Reading the interface between a minibinder and a DUF4440 protein

A tryptophan, with its broad indole ring, is the landmark of this site. It sits on a strand of the target, a DUF4440 domain-containing protein from Pseudomonadota, among phenylalanines, valines and arginines. The binder is a helical protein of 74 residues.

Target sequence: MKSLFFVAALTGAAHVGAARSTPVSLPASLAHAAAEFDHAQIASDAAALKRLLADDYLLFNSGAQVEDKAAFIKDYTAKGFALKPYKVEQQVIRVWPHGAVLGGVVTLQGASEGKPFKARLRFADVWREKAGVWQVAFTQVTRVP

Starting binder: MTLEEALREYFSWGEFEDPAVYSALFYLGANPSFDEEEKTAIIEAMLGEEAAREFLSSPEGRELLRRAREVARR

Modelled complex:
Amino acid sequence: MKSLFFVAALTGAAHVGAARSTPVSLPASLAHAAAEFDHAQIASDAAALKRLLADDYLLFNSGAQVEDKAAFIKDYTAKGFALKPYKVEQQVIRVWPHGAVLGGVVTLQGASEGKPFKARLRFADVWREKAGVWQVAFTQVTRVP
Amino acid sequence: MTLEEALREYFSWGEFEDPAVYSALFYLGANPSFDEEEKTAIIEAMLGEEAAREFLSSPEGRELLRRAREVARR
């Protein structure tokens, strides 16, 4: 399954979409980490999620609840959870020397507790770099029409 | 006080419109890991440029960020 690469490539391609000029791109290490994070969510890869989420990671979810790193990993690796590949629309990318925000709109589909779900969300993933390692520091999501 | 404790305190207030967005803005404001330019960029990404400008100039936005700074100093 290469949909995770397509999401990360679309992120890069959205910036490289101006490639006939000077490409505006993510740092290669961040692009790789973001692709790994997308893949880890779809593949329910607990080890990758543990590596890619900061120890103090928080998800500010669309239900006005806050989930910590352990809760996020538990949810994404729970029996009956499955996330279909997704495409990022209305992409937002802001990068500074040791951080970034990667955002956009997604329509997520899959199953949770064995029940199908579909949700259209605006997200902002806030990334921090420390000693050459990129991790997600926090995520905020909001439901959109 | 940790950022997790600050967030618990924010949710205990229970009064803010759109708590998912405002709790994240409070968390960001209280977070010493980001400088002011980074916080502004993140707020713009969360809200869009125009809404971020309106938030940052509003009495509500200024008060939220003032409280976040106060909690960060505890």
């Amino acid at each position: 399954m290469k949909s995770l690469f397509f999401v990360a490539a679309l992120t890069g391609a959205a910036h490289v979409g101006a490639a006939r000029s000077t490409p505006v791109s993510l740092p290669a290490s961040l692009a790789h980490a973001a692709a790994e994070f997308d893949h880890a969510q779809i593949a329910s890869d607990a080890a990758a999620l543990k590596r890619l989420l900061a120890d103090d990671y928080l998800l500010f979810n669309s239900g006005a609840q806050v989930e910590d790193k352990a809760a996020f990993i538990k949810d994404y690796t729970a029996k009956g959870f499955a996330l279909k590949p997704y495409k990022v629309e209305q992409q937002v990318i802001r990068v500074w020397p040791h951080g970034a925000v990667l955002g956009g709109v997604v329509t997520l589909q899959g199953a949770s507790e064995g029940k199908p779900f579909k949700a259209r969300l605006r997200f902002a993933d806030v990334w921090r770099e420390k000693a050459g390692v990129w991790q997600v520091a926090f995520t905020q999501v909001t439901r959109v029409p | 006080m940790t950022l997790e404790e600050a967030l618990r305190e924010y949710f205990s207030w229970g009064e803010f419109e759109d708590p998912a967005v405002y709790s994240a803005l409070f968390y960001l404001g209280a977070n010493p890991s980001f400088d002011e330019e980074e916080k502004t960029a993140i707020i713009e990404a969360m809200l869009g440029e125009e809404a971020a400008r309106e938030f940052l100039s509003s009495p509500e936005g200024r008060e939220l960020l003032r409280r976040a700074r106060e909690v960060a100093r505890r």

The tryptophan is the target's W96, and the binder's third helix initially lies against it, while the second helix covers the target's F60 and F138. Every structure and every verdict on binding here comes from computation rather than measurement. Each round edits the reference, meaning the best binder so far, and is compared with it.

1. Q: Binder A24, in helix 2, rests on the target's F60 and Q140, and the backbone of loop residue S33 hydrogen-bonds to the target's R128. Would A24->K/S33->H tighten or loosen the grip on the target? A: Loosen it greatly, by prediction. The variant finds no reliable placement, and the starting binder remains the reference. A long, charged lysine may not fit where a methyl group sat, but the histidine could also be responsible.

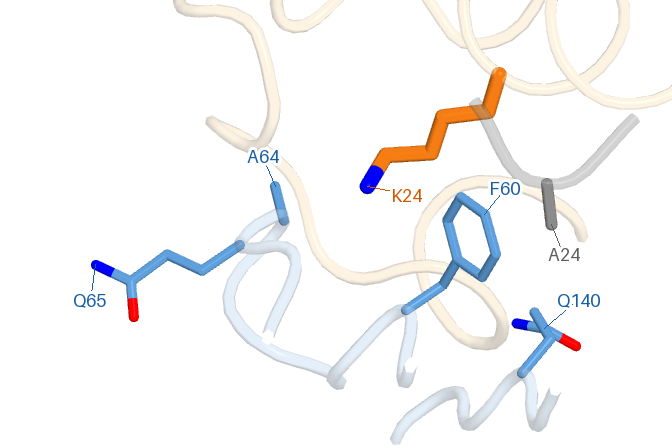
A24->K on the earlier design's pose, near target F60, A64, Q65 and Q140, with the old side chain gray, the new one orange and target residues blue. Here and below, any dashes link polar atoms that lie close in one sampled model; the description keeps to bonds found in a majority of the models.

2. Q: The binder's loop residue F34 lies against the target's V126, R128 and F138. Is F34->A likely to strengthen binding? A: No, it is predicted to weaken it sharply, and the edit is dropped. No dependable complex emerges. Alanine probably leaves bare a largely hydrophobic patch that the ring covered, and may also deprive the loop of support.

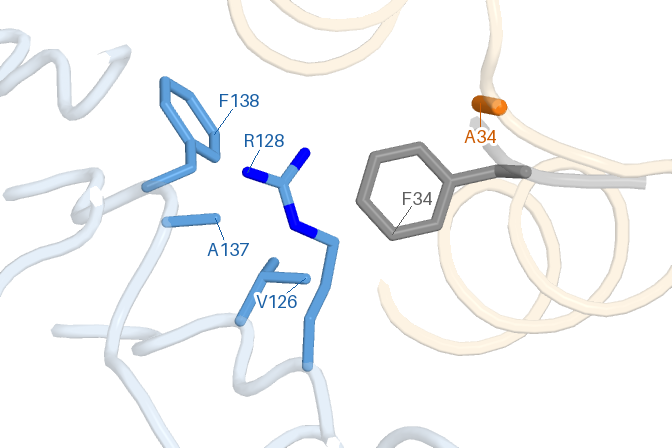
F34->A beside target V126, R128, A137 and F138.

3. Q: Binder E15 is a loop residue with no lasting target contact, while S33 meets the target's R128 through its backbone. Would E15->G/S33->D disrupt binding? A: No, it enhances predicted binding, and both edits enter the reference. D33 forms a salt bridge with R128, while binder E38 gives up its own bridge to that arginine and binder A41 leaves the target's W96. G15 stays clear of the target. An acid beside an arginine is a plausible gain, but glycine may also ease the loop's geometry, so neither edit can claim the credit.

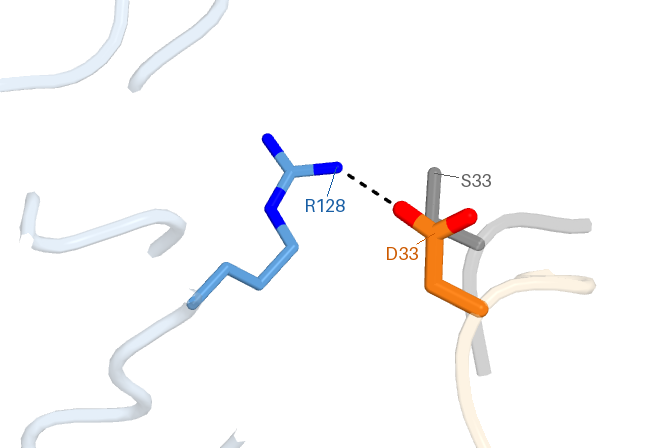
S33->D beside target R128.

4. Q: Binder N31, in a loop, grazes the target's F138, and E38 in helix 3 both rests on and hydrogen-bonds to the target's W96. How does N31->I/E38->L alter the way the binder recognises the target? A: Predicted recognition worsens greatly, with no trustworthy pose, so the reference stands. Leucine cannot accept a hydrogen bond from the indole, and branched isoleucine may strain a loop that suits asparagine. Either could contribute.

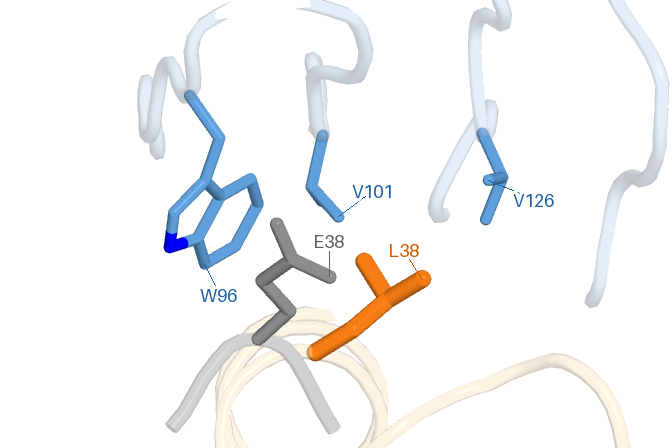
E38->L with target W96, V101 and V126.

5. Q: In helix 2, binder P19 sits on the target's A64, and A24 on its F60 and Q140. How does binding shift, if at all, with P19->Y/A24->S? A: It shifts downward in the prediction, and the pair is discarded. Y19 still meets A64, while S24 lies on Q140 and makes a backbone hydrogen bond to it, but no longer touches F60. Binder A20 and L28 lose the target's A64 and F138, respectively, and contacts rearrange around helix 3, where E37 replaces E38 in hydrogen-bonding to the target's W96. Helix 2 seems less well seated, though either edit could be the cause.

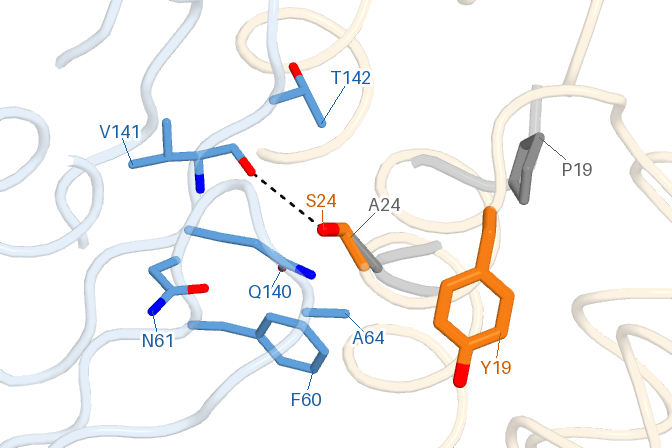
A24->S and P19->Y, with the old binder laid onto the new pose, near target F60, N61, A64, Q140, V141 and T142.

6. Q: In helix 3, binder E44 forms a salt bridge with the target's R94 in the starting model, and A45 nestles against the target's V92 and V101. I need a binder at least as good as the reference. Does E44->R/A45->V clear that bar? A: No, it is predicted to fall far short, and neither edit is kept. The model cannot dock it convincingly. Arginine would face another positive charge, and valine adds branched bulk at a close contact, so there are two plausible causes.

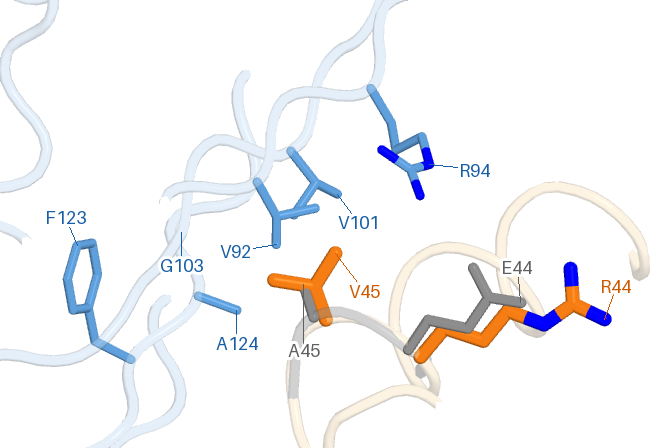
A45->V and E44->R among target V92, R94, V101, G103, F123 and A124.

7. Q: Binder P19 touches the target at A64. Would P19->S tighten or loosen the grip? A: Neither, likely: the prediction is about level, and the reference keeps proline. S19 has no steady contact with the target. Binder A41 regains the target's W96, while E38 loses its hydrogen bond to that ring. The proline's contact with A64 appears dispensable.

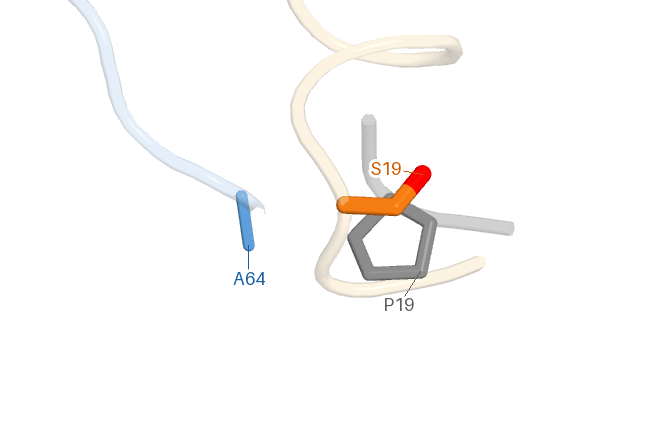
P19->S beside target A64.

8. Q: Binder A20 in helix 2 lies on the target's A64, and I42 in helix 3 sits among the target's W96, V101 and V126. Is A20->V/I42->V likely to strengthen binding? A: No, it probably weakens it a great deal, as modelled, and the pair is set aside. V20 extends its reach to the target's F60 and N61, and V42 keeps the partners isoleucine had. Binder P19 and V21, however, lose the target's A64 and T142, respectively. Extra bulk at 20 may displace helix 2, or the shorter side chain at 42 may fill its hollow less well. Touching more residues need not mean fitting better.

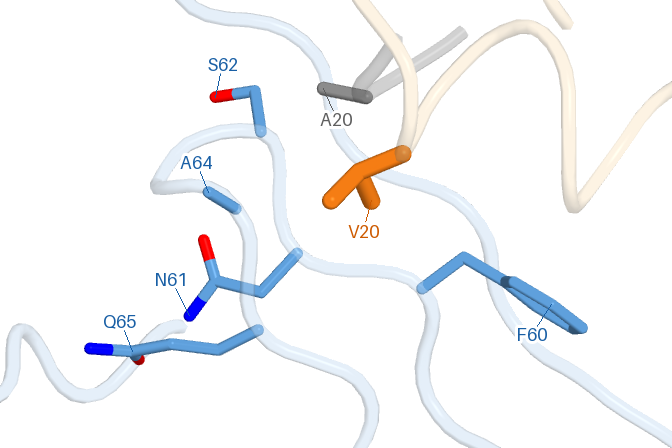
A20->V near target F60, N61, S62, A64 and Q65.

9. Q: Binder L7, in helix 1, only brushes the target's F60 in the reference. Would L7->V disrupt binding? A: Yes, predicted binding is weakened, so leucine stays. V7 brushes F60 too, while binder A45 loses the target's V92 and A41 gains its W96. These contacts explain little. Valine favors helices less than leucine does and may support the binder's fold less well.

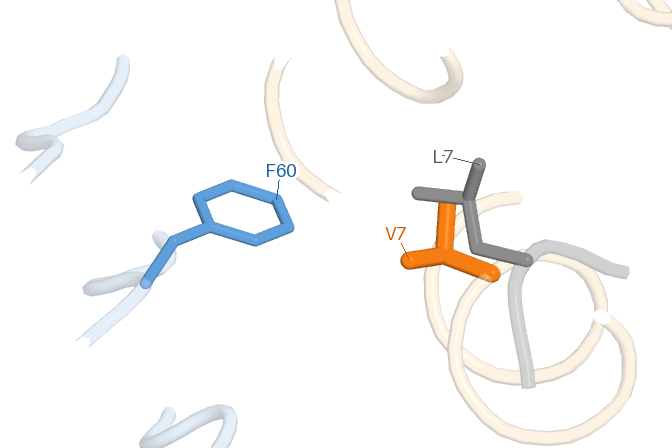
L7->V beside target F60.

10. Q: The reference still has P19 against the target's A64. How does P19->N alter recognition of the target? A: Recognition worsens in the model, and the edit is not adopted. N19 makes only glancing contact with A64. The changes at the target's W96 match those seen with serine, which was neutral despite losing A64, so contacts do not account for the difference.

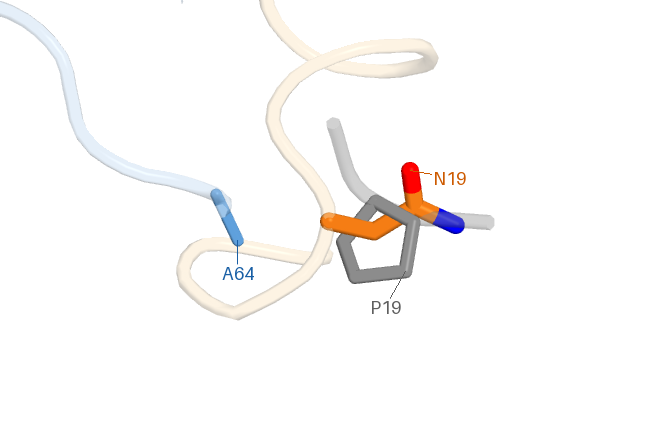
P19->N beside target A64.

11. Q: Binder I42 fills the space between the target's W96, V101 and V126. Could you tell me how binding shifts, if at all, with I42->M? A: It shifts far downward, by prediction, leaving no credible bound arrangement, and isoleucine is retained. Methionine is also hydrophobic, but longer, unbranched and more flexible. Together with the paired valine edit in round 8, this suggests that the hollow needs a particular shape as well as a nonpolar occupant.

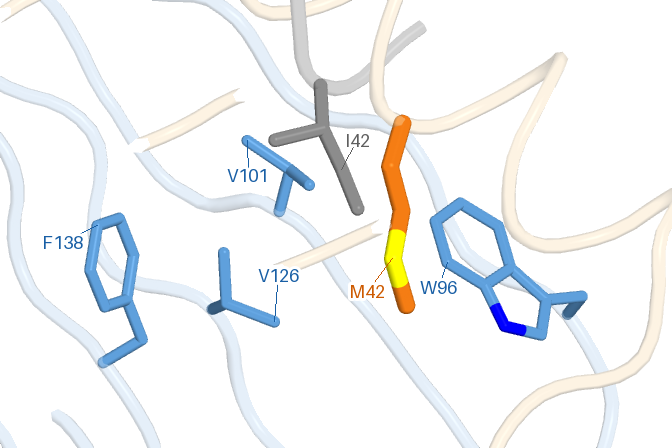
I42->M among target W96, V101, V126 and F138.

12. Q: Binder E4 in helix 1 has no regular target partner, and A45 lies against the target's V92 and V101. Does E4->R/A45->L at least match the reference? A: No, it falls well short in the prediction and is dropped. Its position on the target is unresolved. As with valine earlier, a larger residue at 45 may hold helix 3 off the strands, although the charge reversal at 4 cannot be excluded.

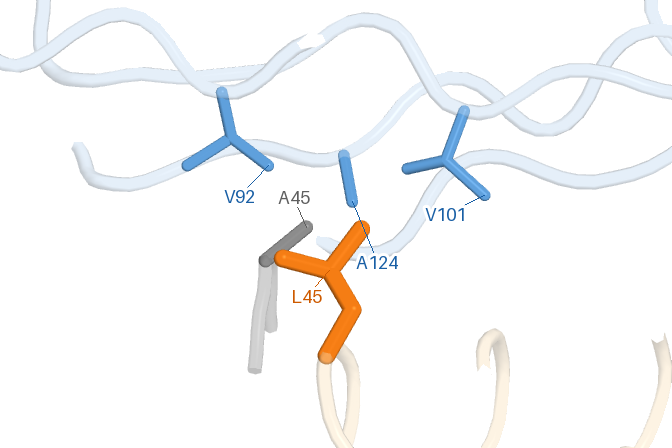
A45->L near target V92, V101 and A124.

13. Q: Binder M46, in helix 3, leans on the target's F138 and Q140. Would M46->Y tighten or loosen the grip? A: Loosen it severely, the model predicts, so methionine stays. No firm pose is found. Methionine can bend to follow a surface, whereas tyrosine's rigid ring and polar hydroxyl are probably hard to accommodate here.

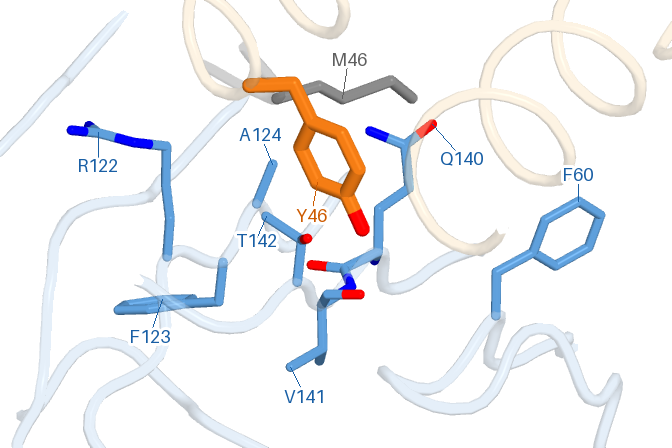
M46->Y with target F60, R122, F123, A124, Q140, V141 and T142.

14. Q: Binder A24 contacts the target's F60 and Q140, and D33 pairs with the target's R128. Is A24->I/D33->Y likely to strengthen binding? A: No, it is expected to weaken it greatly, and the reference is unchanged. The complex cannot be modelled with confidence. Tyrosine removes the charge behind the salt bridge, and isoleucine may crowd F60. Their effects cannot be separated.

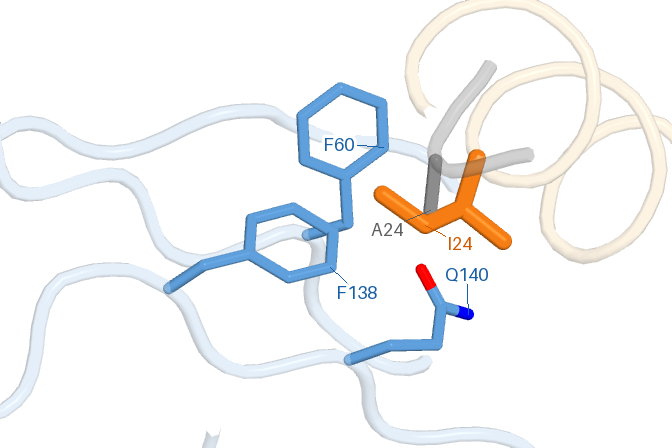
A24->I near target F60, F138 and Q140.

15. Q: Binder S23, in helix 2, sits against the target's F60. Would S23->L disrupt binding? A: No, predicted binding is enhanced, and L23 joins G15 and D33 in the reference. Leucine also rests on F60, and probably offers the aromatic ring a better nonpolar surface than serine does while favoring the helix. Binder A41 gains the target's W96, and the loss of E38's hydrogen bond to W96 and of V21's contact with the target's T142 is tolerated.

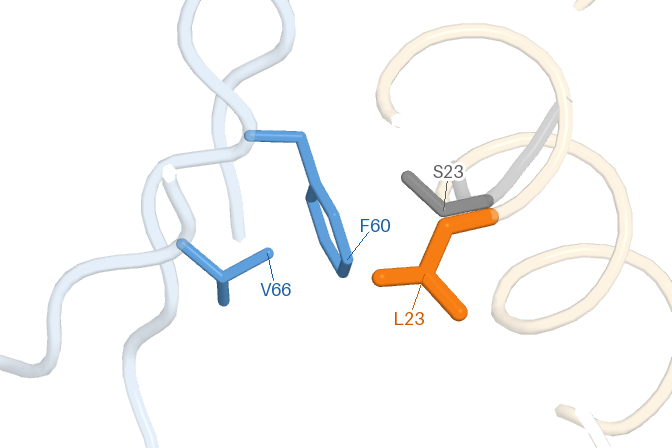
S23->L beside target F60 and V66.

16. Q: Binder A24 still rests on the target's F60 and Q140, and loop residue G48 just reaches the target's R122. How does A24->S/G48->Q alter recognition? A: Predicted recognition worsens sharply, with no settled pose, and both edits are dropped. Serine at 24 has now appeared in two weaker variants, though never alone. Its hydroxyl may be unwelcome in close quarters, or the turn after helix 3 may need glycine's flexibility.

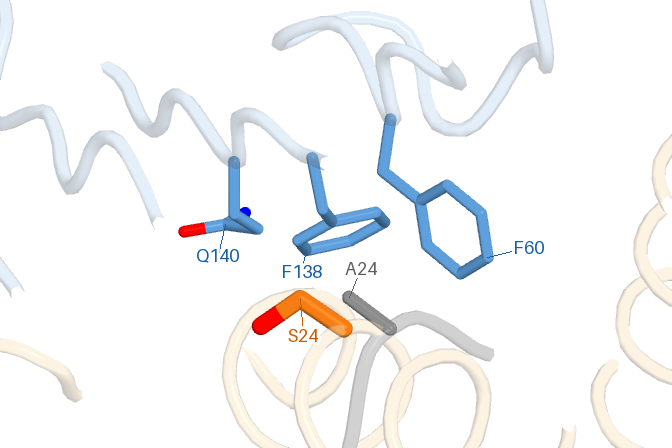
A24->S near target F60, F138 and Q140.

17. Q: Binder E38 lies on the target's W96, and A45 on its V92 and V101. Which way does binding shift, if at all, with E38->D/A45->L? A: Steeply downward, as computed, and the reference holds. The binder has no convincing seat on the target. Aspartate keeps the charge but may be too short to lie along the indole. Every enlargement at 45 has also accompanied a large loss, which suggests crowding, though each came with another edit.

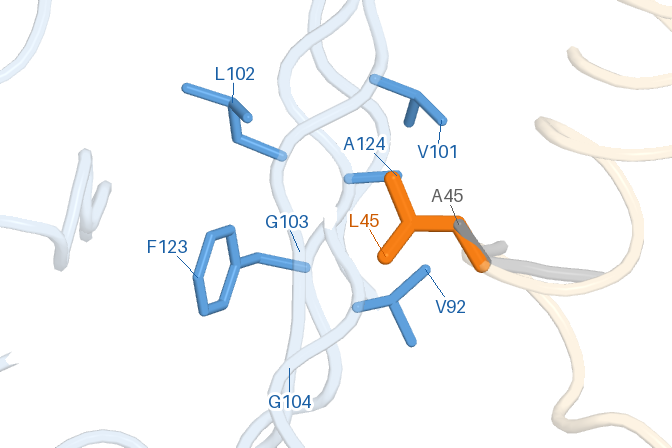
A45->L on the earlier design's pose, among target V92, V101, L102, G103, G104, F123 and A124.

18. Q: The methyl group of binder A24 meets the target's F60 and Q140. I need a binder no worse than the reference. Does A24->G clear that bar? A: Yes, it is predicted to surpass it, and becomes the reference. G24 only skims F60 and Q140, but binder F34 and M46 pick up contact with the target's F138, and the backbone of L47 hydrogen-bonds to the target's R122. Binder D33 loses its salt bridge to the target's R128, and A41 leaves the target's W96. Removing the methyl may let the helices settle closer, which fits the poorer showing of every variant with lysine, serine or isoleucine here.

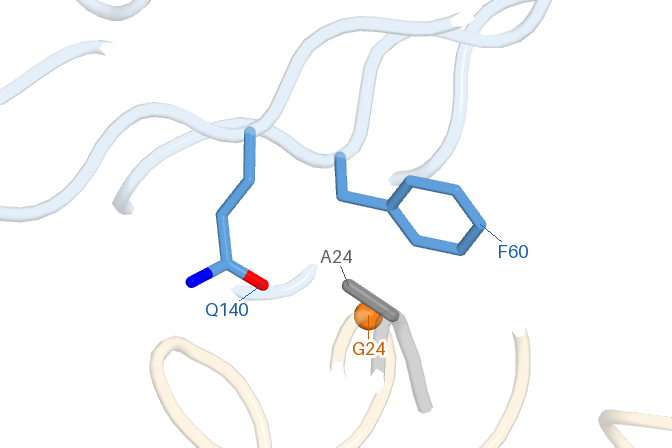
A24->G beside target F60 and Q140.

The best design overall carries E15->G/S23->L/A24->G/S33->D. It is predicted to bind far better than the starting binder, and its interface is modelled with confidence.

Final binder: MTLEEALREYFSWGGFEDPAVYLGLFYLGANPDFDEEEKTAIIEAMLGEEAAREFLSSPEGRELLRRAREVARR

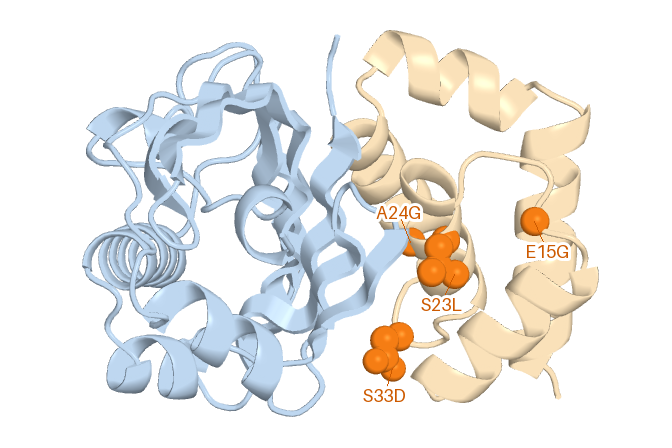
The whole final complex, with the target pale blue, the binder pale orange and side chains that differ from the start as orange spheres.

The predictions favor a close, mostly nonpolar fit across the target's strands. Around the target's F60, they favor leucine at binder position 23 and glycine at 24, with Y27 covering the target's L58, F60 and F138, and L28 also on F138. Near the target's W96 and V126, they favor the ring of F34 and the branched shape of I42. A flexible methionine at 46 suits the target's F138 and Q140, and alanine appears the safest choice at 45, against the target's V92 and V101.

Polar contacts seem more negotiable. Aspartate at binder position 33 arrives in a favorable pair of edits, yet its salt bridge is absent from the final model, as is E38's hydrogen bond, although E38 still lies on the target's W96. At the edge, binder position 19 tolerates serine but fares worse with asparagine, and position 7 prefers leucine to valine.

The clearest things to avoid, by prediction, are removing the ring at binder position 34, putting methionine at 42 and putting tyrosine at 46. Paired edits also caution against added bulk at 20, 24 and 45, and against replacing E38.